The target is the archaeal DNA/RNA-binding protein Alba: MSEERRIIFIGKKPLHAYVRAVVMAMEEGERAIQLVARGATISRAVDVAEVCRRRNGHIAQGLPETVAIEHLECGSEELPTDEGKMRTVSVLKINLTGSGDVPQAEEE

The starting binder is an antibody Fv: VH: QVQLVQSGAEVKKPGSSVKVSCKASGGSFGDYEISWVRQAPGQGLEYLGWIFLFDGDTKYNEKFKGRVTITADKSTSTAYMELSSLRSEDTAVYYCARESYYFFADFEDSYYWGQGTMVTVSS VL: DVVMTQSPLSLPVTLGQPASISCRSSQSLLDIFGENYLYWFQQRPGQSPRRLIYKTKPDRSGVPDRFSGSGSGTDFTLKISRVEAEDVGVYYCMQDFQLVPTFGQGTKLEIK

Predicted complex (target, then binder):
Amino acid sequence: MSEERRIIFIGKKPLHAYVRAVVMAMEEGERAIQLVARGATISRAVDVAEVCRRRNGHIAQGLPETVAIEHLECGSEELPTDEGKMRTVSVLKINLTGSGDVPQAEEE
Amino acid sequence: QVQLVQSGAEVKKPGSSVKVSCKASGGSFGDYEISWVRQAPGQGLEYLGWIFLFDGDTKYNEKFKGRVTITADKSTSTAYMELSSLRSEDTAVYYCARESYYFFADFEDSYYWGQGTMVTVSS
Amino acid sequence: DVVMTQSPLSLPVTLGQPASISCRSSQSLLDIFGENYLYWFQQRPGQSPRRLIYKTKPDRSGVPDRFSGSGSGTDFTLKISRVEAEDVGVYYCMQDFQLVPTFGQGTKLEIK
């Protein structure tokens, strides 16, 4: 069992940016990935995971033959606001594992 | 409440390097991206790159690849941009800007700019 | 690189009249979830830029109601319903769809 996963934080950037980050990591041999998201970006993290699992779209075709969602973990964190108050935010962590061959890069 | 304070103006010779600092106060340092944008005199805005403060992940404009290094120091809440092999066309005002990495209902549109740092490259 | 093209580059306007600025991108800025990664910035003379429009919606940071954004895909518009003296400055569109953003050339708004 892998004890260590490459962490990819899901933020406000376009979905394809995060899918590309997963592709690049797995092309470099990092087959065990953890997506981490907070607050409103949680739905984005689920979308990234599903795009990777389904190999949906041109960028995702660079992934290994199989990408599995192996574990989901949800929780809460306390974060300071810009005004200095503390607020509780939701956190989701998604473990992805790639297996099989990585296709050759098609870009440029 | 959030403030970005940049280091002072610099005059540099061609071929040297400059390192501009951007100190953030207020908010959580690790939840933001710091972007670097420059503006040559009388010209438009040009994006150099950004850093995610939590993990140090960076992205660079390929036009500056190999000349720009963006870093951060969590202990001082400060981001840095270093531009090497300076040329006269690098004369510009250099801005840092902060935006939230995450979307929160209260803060999803926060976008703050530093005051700018004039860098003059001349012999 | 995504090329952003603004029109017009110079926009003289009579106070109280509407103004409209066009921005066109060389690639679609629309993601598969229906969001357009297109932003508008205002730079008043001698000041740092500020963001007016966030993904085609007004920024919540005290942007007056007279500013609005519209458009999708490759064609976008910034509108000012009634130009005021404080609106003098340069307006930039920006894409943030690729990993590194790019700006349009800028549109200089002047009172005639």
């Amino acid at each position: 069992m892998s004890e260590e996963r490459r962490i990819i934080f899901i933020g406000k950037k376009p979905l394809h940016a995060y899918v590309r980050a997963v592709v690049m990591a797995m092309e470099e041999g990092e087959r065990a990935i953890q997506l981490v998201a907070r607050g409103a970006t949680i739905s984005r993290a689920v979308d990234v995971a599903e795009v990777c699992r389904r190999r949906n779209g041109h960028i995702a075709q660079g992934l290994p033959e199989t990408v599995a969602i192996e574990h989901l973990e949800c929780g809460s964190e306390e974060l300071p606001t810009d005004e200095g108050k503390m607020r509780t935010v939701s956190v989701l962590k998604i473990n992805l594992t790639g297996s099989g061959d990585v296709p050759q890069a098609e870009e440029e | 409440q959030v403030q970005l304070v940049q280091s002072g103006a610099e005059v540099k010779k061609p071929g040297s390097s400059v390192k501009v600092s951007c100190k953030a106060s207020g908010g959580s340092f690790g939840d933001y991206e710091i972007s670097w944008v420059r503006q040559a005199p009388g010209q438009g805005l040009e994006y150099l790159g950004w850093i995610f403060l939590f993990d140090g992940d960076t992205k660079y404009n390929e036009k500056f690849k190999g000349r720009v290094t963006i870093t951060a120091d969590k202990s001082t809440s400060t981001a840095y941009m270093e531009l090497s092999s300076l040329r006269s066309e690098d004369t510009a005002v250099y801005y840092c800007a902060r935006e939230s990495y995450y979307f929160f209902a209260d803060f999803e549109d926060s976008y703050y700019w530093g005051q700018g740092t004039m860098v003059t490259v001349s012999s | 690189d995504v090329v952003m093209t603004q029109s017009p580059l110079s926009l003289p306007v009579t106070l109280g009249q509407p103004a409209s600025i066009s921005c066109r991108s060389s690639q679609s800025l629309l993601d598969i979830f229906g969001e357009n990664y297109l932003y508008w910035f205002q730079q008043r003379p001698g000041q740092s830029p500020r963001r007016l429009i966030y993904k085609t919606k007004p920024d919540r940071s005290g942007v007056p109601d007279r500013f609005s954004g519209s458009g999708s895909g490759t064609d976008f518009t910034l509108k000012i319903s009634r130009v005021e003296a404080e609106d003098v400055g340069v307006y930039y569109c920006m894409q943030d769809f690729q990993l590194v953003p790019t700006f349009g050339q800028g549109t200089k708004l002047e009172i005639k």

Binder residues carry HC or LC for heavy or light chain and are numbered sequentially along each chain; residues without a chain label are Alba's. Every structure here is predicted, and every outcome reflects how a model scores that interface, not a measurement.

The site centres on the stretch from F9 to P14, which sets hydrophobic F9 and I10 next to basic K12 and K13. Nearby lie A37 to T41, helices bearing H16 and R44, and an arm running from L79 through acidic D82 to V89. At the start, CDR-H3 forms main-chain hydrogen bonds with K12 and A40 and reaches the arm, while the light chain covers P14, H16 and R44. Each round modifies the incumbent, the best design so far.

Round 1 combines HC Y101F/A105Y with LC F33V, and scores above the starting design. Without its hydroxyl, HC 101 loses a hydrogen bond to the F9 backbone, but its ring now rests on I10 as well as F9 and G11. HC Y105 reaches A40, where alanine had no lasting contact, and the smaller LC V33 largely withdraws from L15 and D47. Added packing in CDR-H3 may outweigh the losses, though no single substitution can be credited. All three are carried forward.

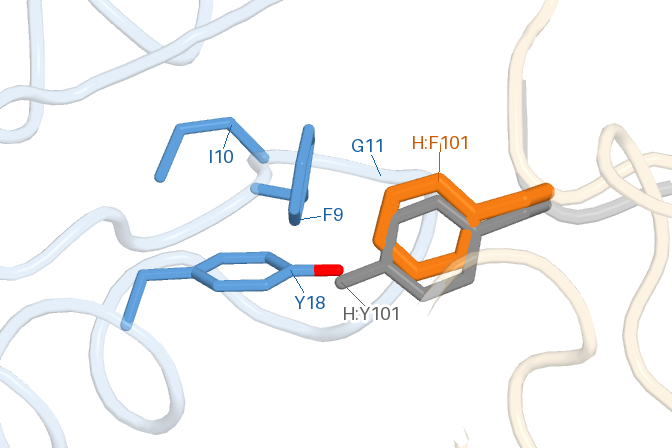
HC Y101F, with the old side chain gray, the new one orange and target F9, I10, G11 and Y18 blue. Here and below, any dashes link polar atoms that lie close in one sampled model; only those that persist from model to model count as bonds in the text.

In round 2, HC F54R with LC Y37F scores above the incumbent and replaces it. LC 37, in CDR-L1, gives up its hydrogen bond to R44 and lies against K13 in addition to P14. HC R54, in CDR-H2, still leans on F9 but brings a positive charge near R38. That looks unfavorable, so the contacts do not fully explain the gain.

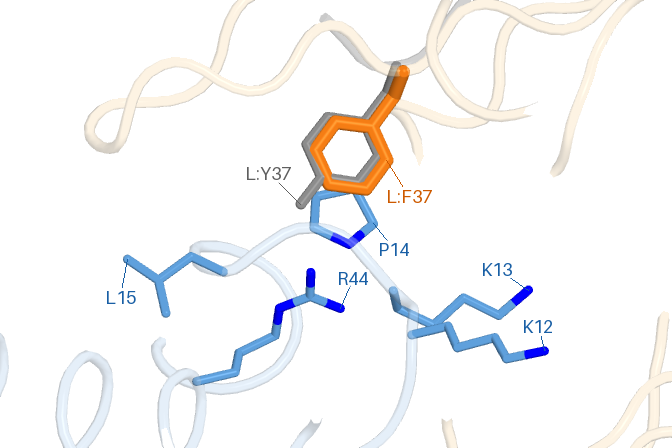
LC Y37F beside target K12 to L15 and R44.

Round 3 tries HC D55N/F103A with LC F97Y/L99D, and the result scores above the incumbent. HC A103 loses the ring's packing on A40 yet keeps the main-chain bond to it and the contact with K12, suggesting that the backbone does the essential work here. The others keep their partners: HC N55 sits on F9, LC Y97 on P14 and H16, and LC D99 grazes A17. These contacts offer no clear reason for the improvement. All four substitutions stay.

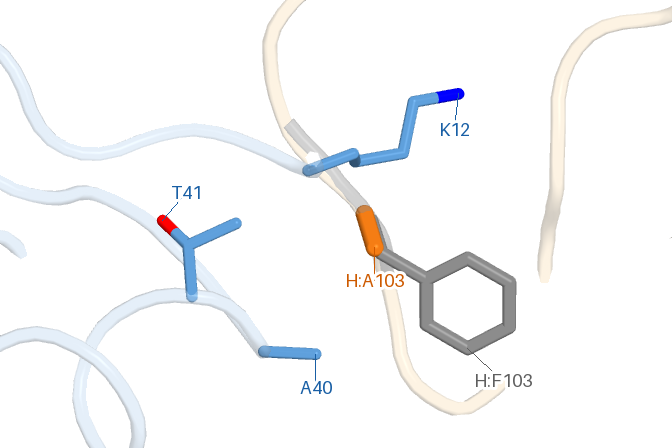
HC F103A with target K12, A40 and T41.

HC Y102F, alone in round 4, scores about level with the incumbent. Removing the hydroxyl costs this CDR-H3 residue a hydrogen bond to R38, while the ring keeps A37, R38 and T41 and adds F9 and I10. The ring seems to matter more than the hydroxyl. The tyrosine is retained.

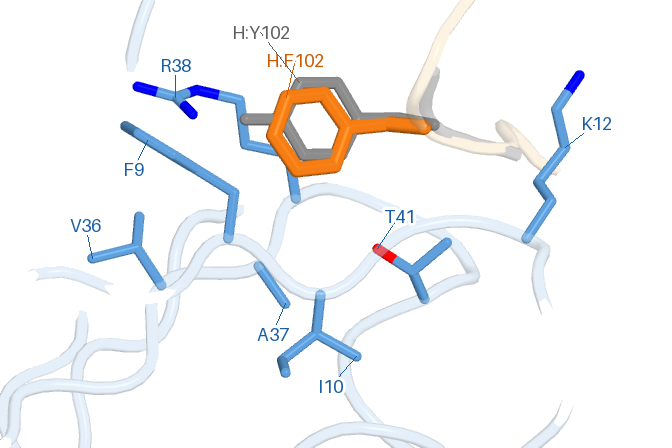
HC Y102F among target F9, I10, A37, R38 and T41.

Round 5 brings HC F101S/Y102L/Y105L with LC D96Y, which scores below the incumbent and is dropped. CDR-H3 shifts toward the arm: HC S101 leaves F9, I10 and G11 for D82, HC L102 moves to L79, T81 and R87, and HC L105 meets V89. The salt bridges from HC E99 to K12 and from LC 96 to K13 disappear. The loop's aromatic rings may together be what holds it in place.

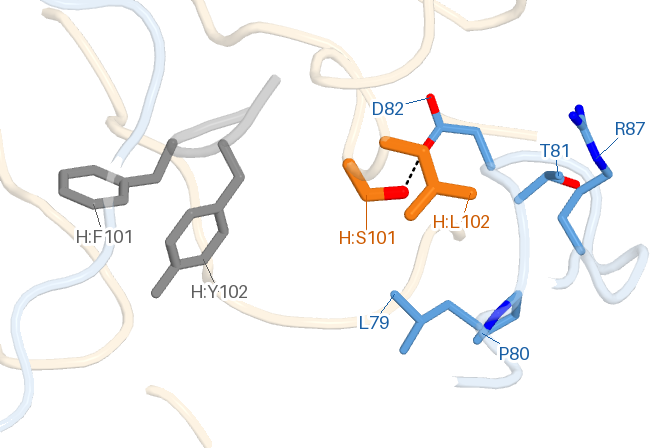
HC F101S/Y102L, with the old binder laid onto the new pose, near target L79 to D82 and R87.

For round 6, HC F101I/F107G joins LC F37W, and the design scores below the incumbent. Isoleucine is hydrophobic, yet HC I101 only skims F9 to G11 and loses the main-chain bond to K12, so a branched side chain may fit this surface less well than a flat ring. HC G107 gives up an already marginal contact. LC W37 spreads onto K12 and R44, while the bridge from HC E99 to K12 breaks. Nothing is kept.

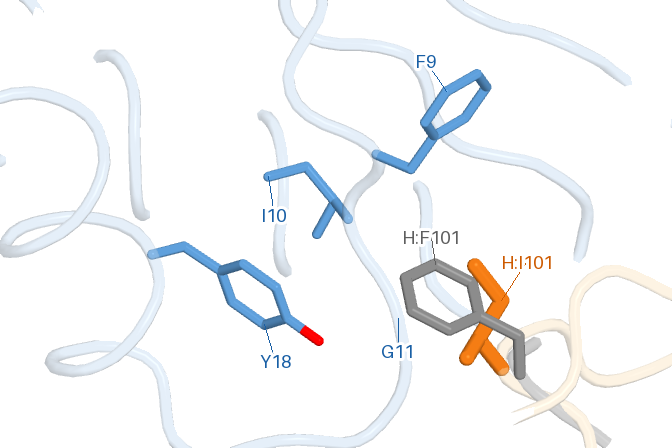
HC F101I beside target F9, I10, G11 and Y18.

Round 7 tests HC A103Q, and the score is essentially unchanged. Glutamine restores packing on A40 and preserves the main-chain bond. Phenylalanine, alanine and glutamine all make that bond, which supports the idea that the side chain is secondary here. Alanine stays.

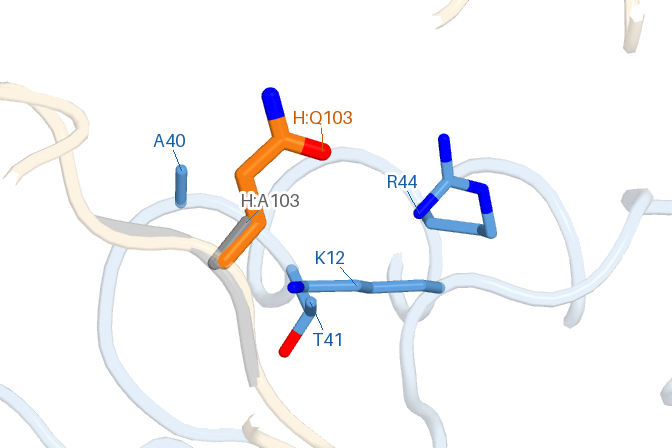
HC A103Q with target K12, A40, T41 and R44.

HC F101E with LC D96W, in round 8, scores below the incumbent. The glutamate finds polar partners in K13 and Y18 and keeps the main-chain bond to K12, but abandons F9, I10 and G11. LC W96 cannot form a salt bridge to K13, HC E99 loses its bridge to K12, and HC Y102 slips off A37. The new polar contacts apparently do not repay these losses, and the pair is discarded.

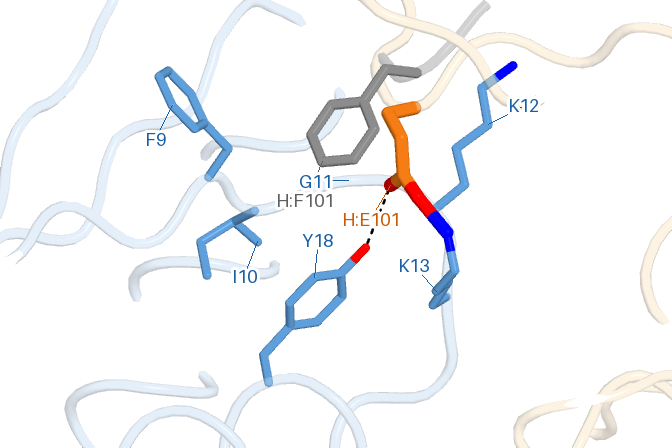
HC F101E with target F9 to K13 and Y18.

Round 9 makes the single substitution LC D96G, which scores above the incumbent and is adopted. This CDR-L3 position loses its salt bridge to K13, and LC Y97 comes off P14, but LC D99 now pairs with R20. Glycine's small size and flexible backbone may let the loop settle differently. Since this bridge to K13 is dispensable, its loss alone probably does not explain rounds 5 and 8.

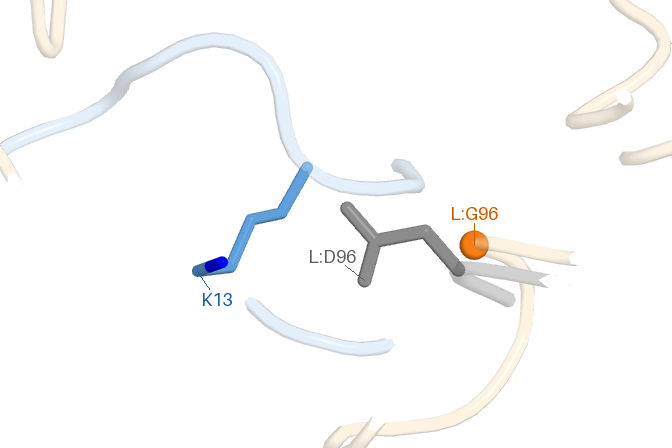
LC D96G next to target K13.

Round 10 joins HC G27K/Y32E to LC E35V/F37Y and scores far below the incumbent. LC V35 forfeits the salt bridge to R44, and LC Y37 trades packing on K13 for a hydrogen bond to the L15 backbone. In CDR-H1, HC K27 touches G84, while HC E32 finds no partner, perhaps repelled by D82. CDR-H3 is disturbed too, with HC F101 losing its main-chain bond to K12. The blame cannot be divided among the four, and all are dropped.

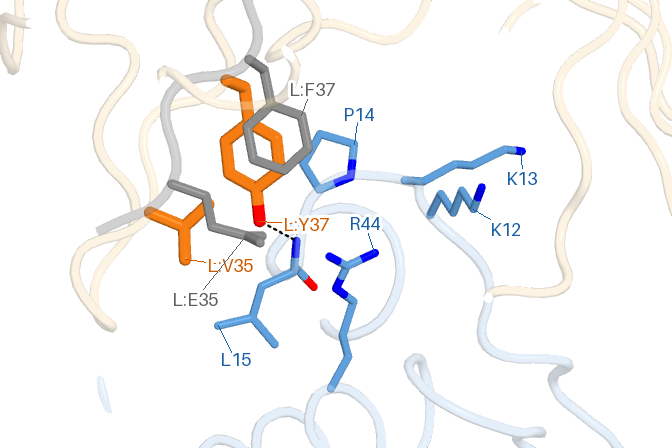
LC E35V/F37Y with target K12 to L15 and R44.

With HC S28D/Y32L/R54L/F104L, round 11 scores below the incumbent. HC D28 and HC L54 keep P80 and F9 respectively, and HC L32 loses a faint contact with D82. HC L104 holds V89 but exchanges G39 and R87 for R38 and L79. Its neighbors also let go: HC Y105 leaves A40, and HC D106 loses its salt bridge to R87. Loosening of this part of CDR-H3 is a plausible cause. The incumbent stands.

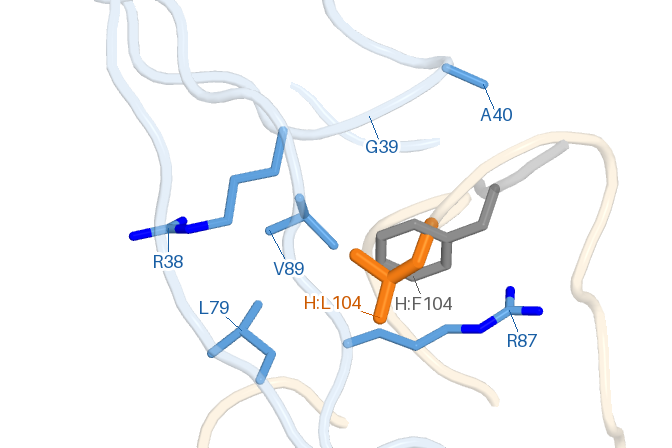
HC F104L among target R38, G39, A40, L79, R87 and V89.

Round 12, HC E108D, scores on a par with the incumbent and is not kept. Neither acid has a lasting contact with Alba, so shortening this CDR-H3 side chain would be expected to matter little.

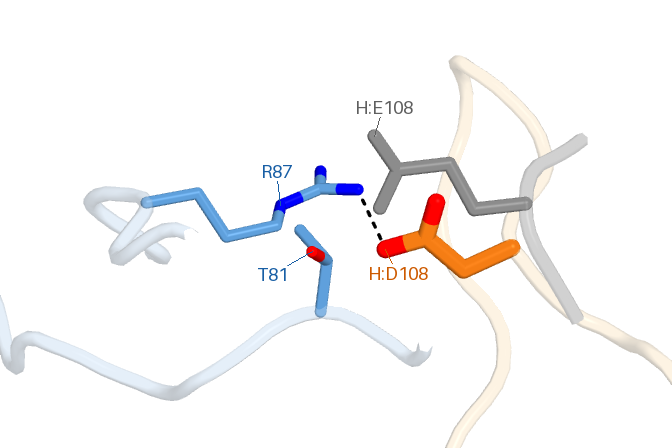
HC E108D with target T81 and R87.

In round 13, HC F52I/R98Y/F101H scores far below the incumbent. F9 loses its packing partners at HC 52 and HC 101, and the smaller, more polar histidine also fails to keep the main-chain bond to K12. HC Y98 replaces a salt bridge to D82 with a hydrogen bond, and HC Y102 drifts toward L79. Uncovering F9 while removing a charged contact with the arm probably compounds the damage. The set is discarded.

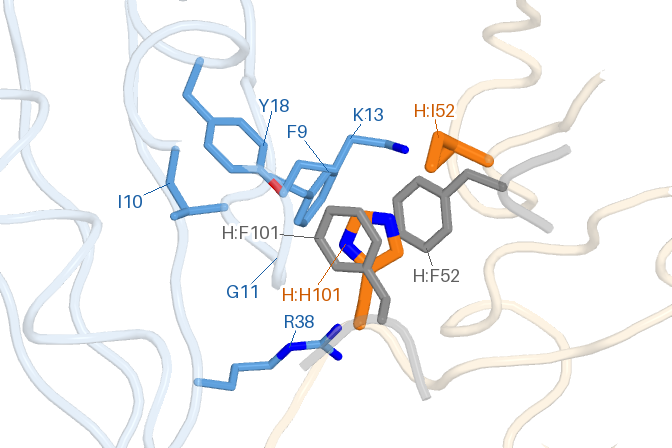
HC F52I/F101H with target F9, I10, G11, K13 and R38.

HC Y112R is the substitution in round 14, and it scores about the same as the incumbent. At the base of CDR-H3, tyrosine lies against D82 and hydrogen-bonds to it, whereas arginine forms salt bridges with D82 and E83. The acidic arm seems to accept either chemistry, and tyrosine remains.

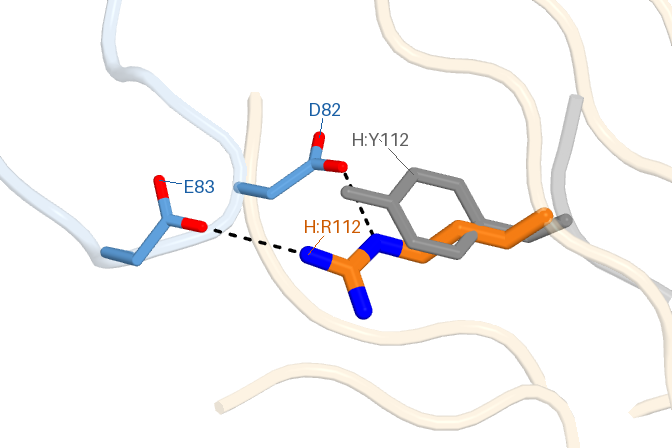
HC Y112R beside target D82 and E83.

Round 15 tries LC V33N, with no appreciable change in score. Asparagine gains a hydrogen bond to D47, which valine only brushed. Such a bond at the edge of an interface competes with water and may add little. Valine stays.

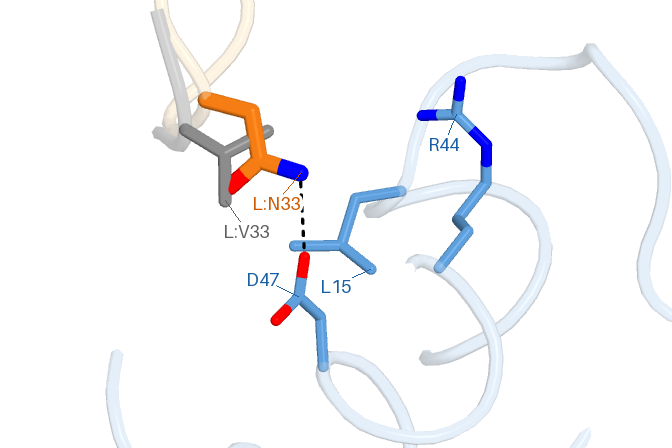
LC V33N with target L15, R44 and D47.

Round 16 introduces HC G27N/S100M/Y102K/Y112F, and the design scores far below the incumbent. HC K102 loses the tyrosine's whole seat on I10, A37, R38 and T41, plausibly because a flexible cation is ill suited to lie beside R38. HC M100 moves from K12 to D82, and HC F101 comes off F9 and I10. At the arm, HC N27 meets P80 and HC F112 loses the hydrogen bond to D82. None of these is carried forward.

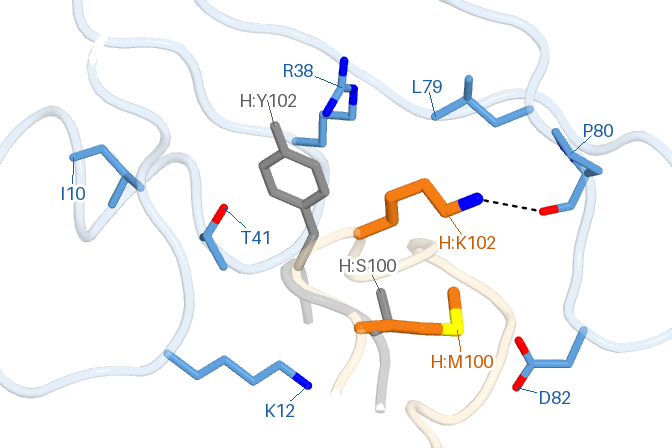
HC S100M/Y102K with target I10, K12, R38, T41 and D82.

The best design overall is the one from round 9, carrying HC F54R/D55N/Y101F/F103A/A105Y and LC F33V/Y37F/D96G/F97Y/L99D. It scores far above the start, and its interface is predicted with moderate confidence.

Its sequence is: VH: QVQLVQSGAEVKKPGSSVKVSCKASGGSFGDYEISWVRQAPGQGLEYLGWIFLRNGDTKYNEKFKGRVTITADKSTSTAYMELSSLRSEDTAVYYCARESFYAFYDFEDSYYWGQGTMVTVSS VL: DVVMTQSPLSLPVTLGQPASISCRSSQSLLDIVGENFLYWFQQRPGQSPRRLIYKTKPDRSGVPDRFSGSGSGTDFTLKISRVEAEDVGVYYCMQGYQDVPTFGQGTKLEIK

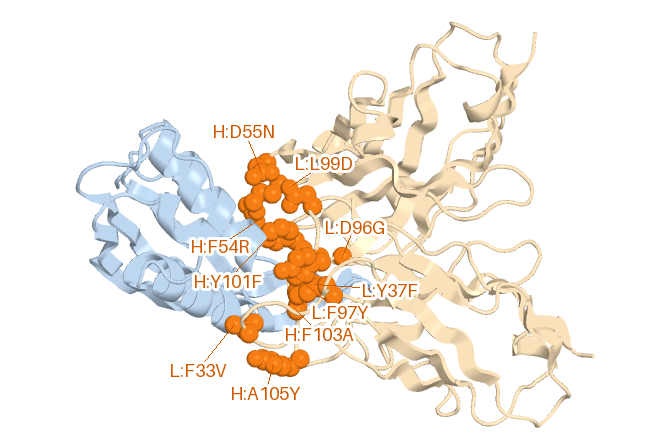
The whole final complex, with the target pale blue, the binder pale orange and side chains that differ from the start as orange spheres.

Against Alba, the predictions favor an aromatic core in CDR-H3: phenylalanine at HC 101 over F9 to G11, and tyrosine or phenylalanine at HC 102 against A37, R38 and T41. HC F52 helps cover F9, HC F104 and HC Y105 extend the packing, and main-chain bonds tie HC 101 to K12 and HC 103 to A40, where alanine suffices. Around this core, the favored design matches charges, setting HC E99 against K12, HC E33 against K13, HC D106 against R87, LC E35 against R44, LC D99 against R20 and HC R98 against D82. In the light chain, glycine at LC 96 helps on its own, and phenylalanine at LC 37 belongs to the higher-scoring designs.

The predictions disfavor combinations that put small, branched or polar residues at HC 101, remove the ring at HC 102 or HC 104, or break the salt bridges to K12, R44 or R87, although each of these warnings rests on several substitutions made together. Extra polar contacts at the rim, as at LC 33 or HC 112, bring little predicted benefit.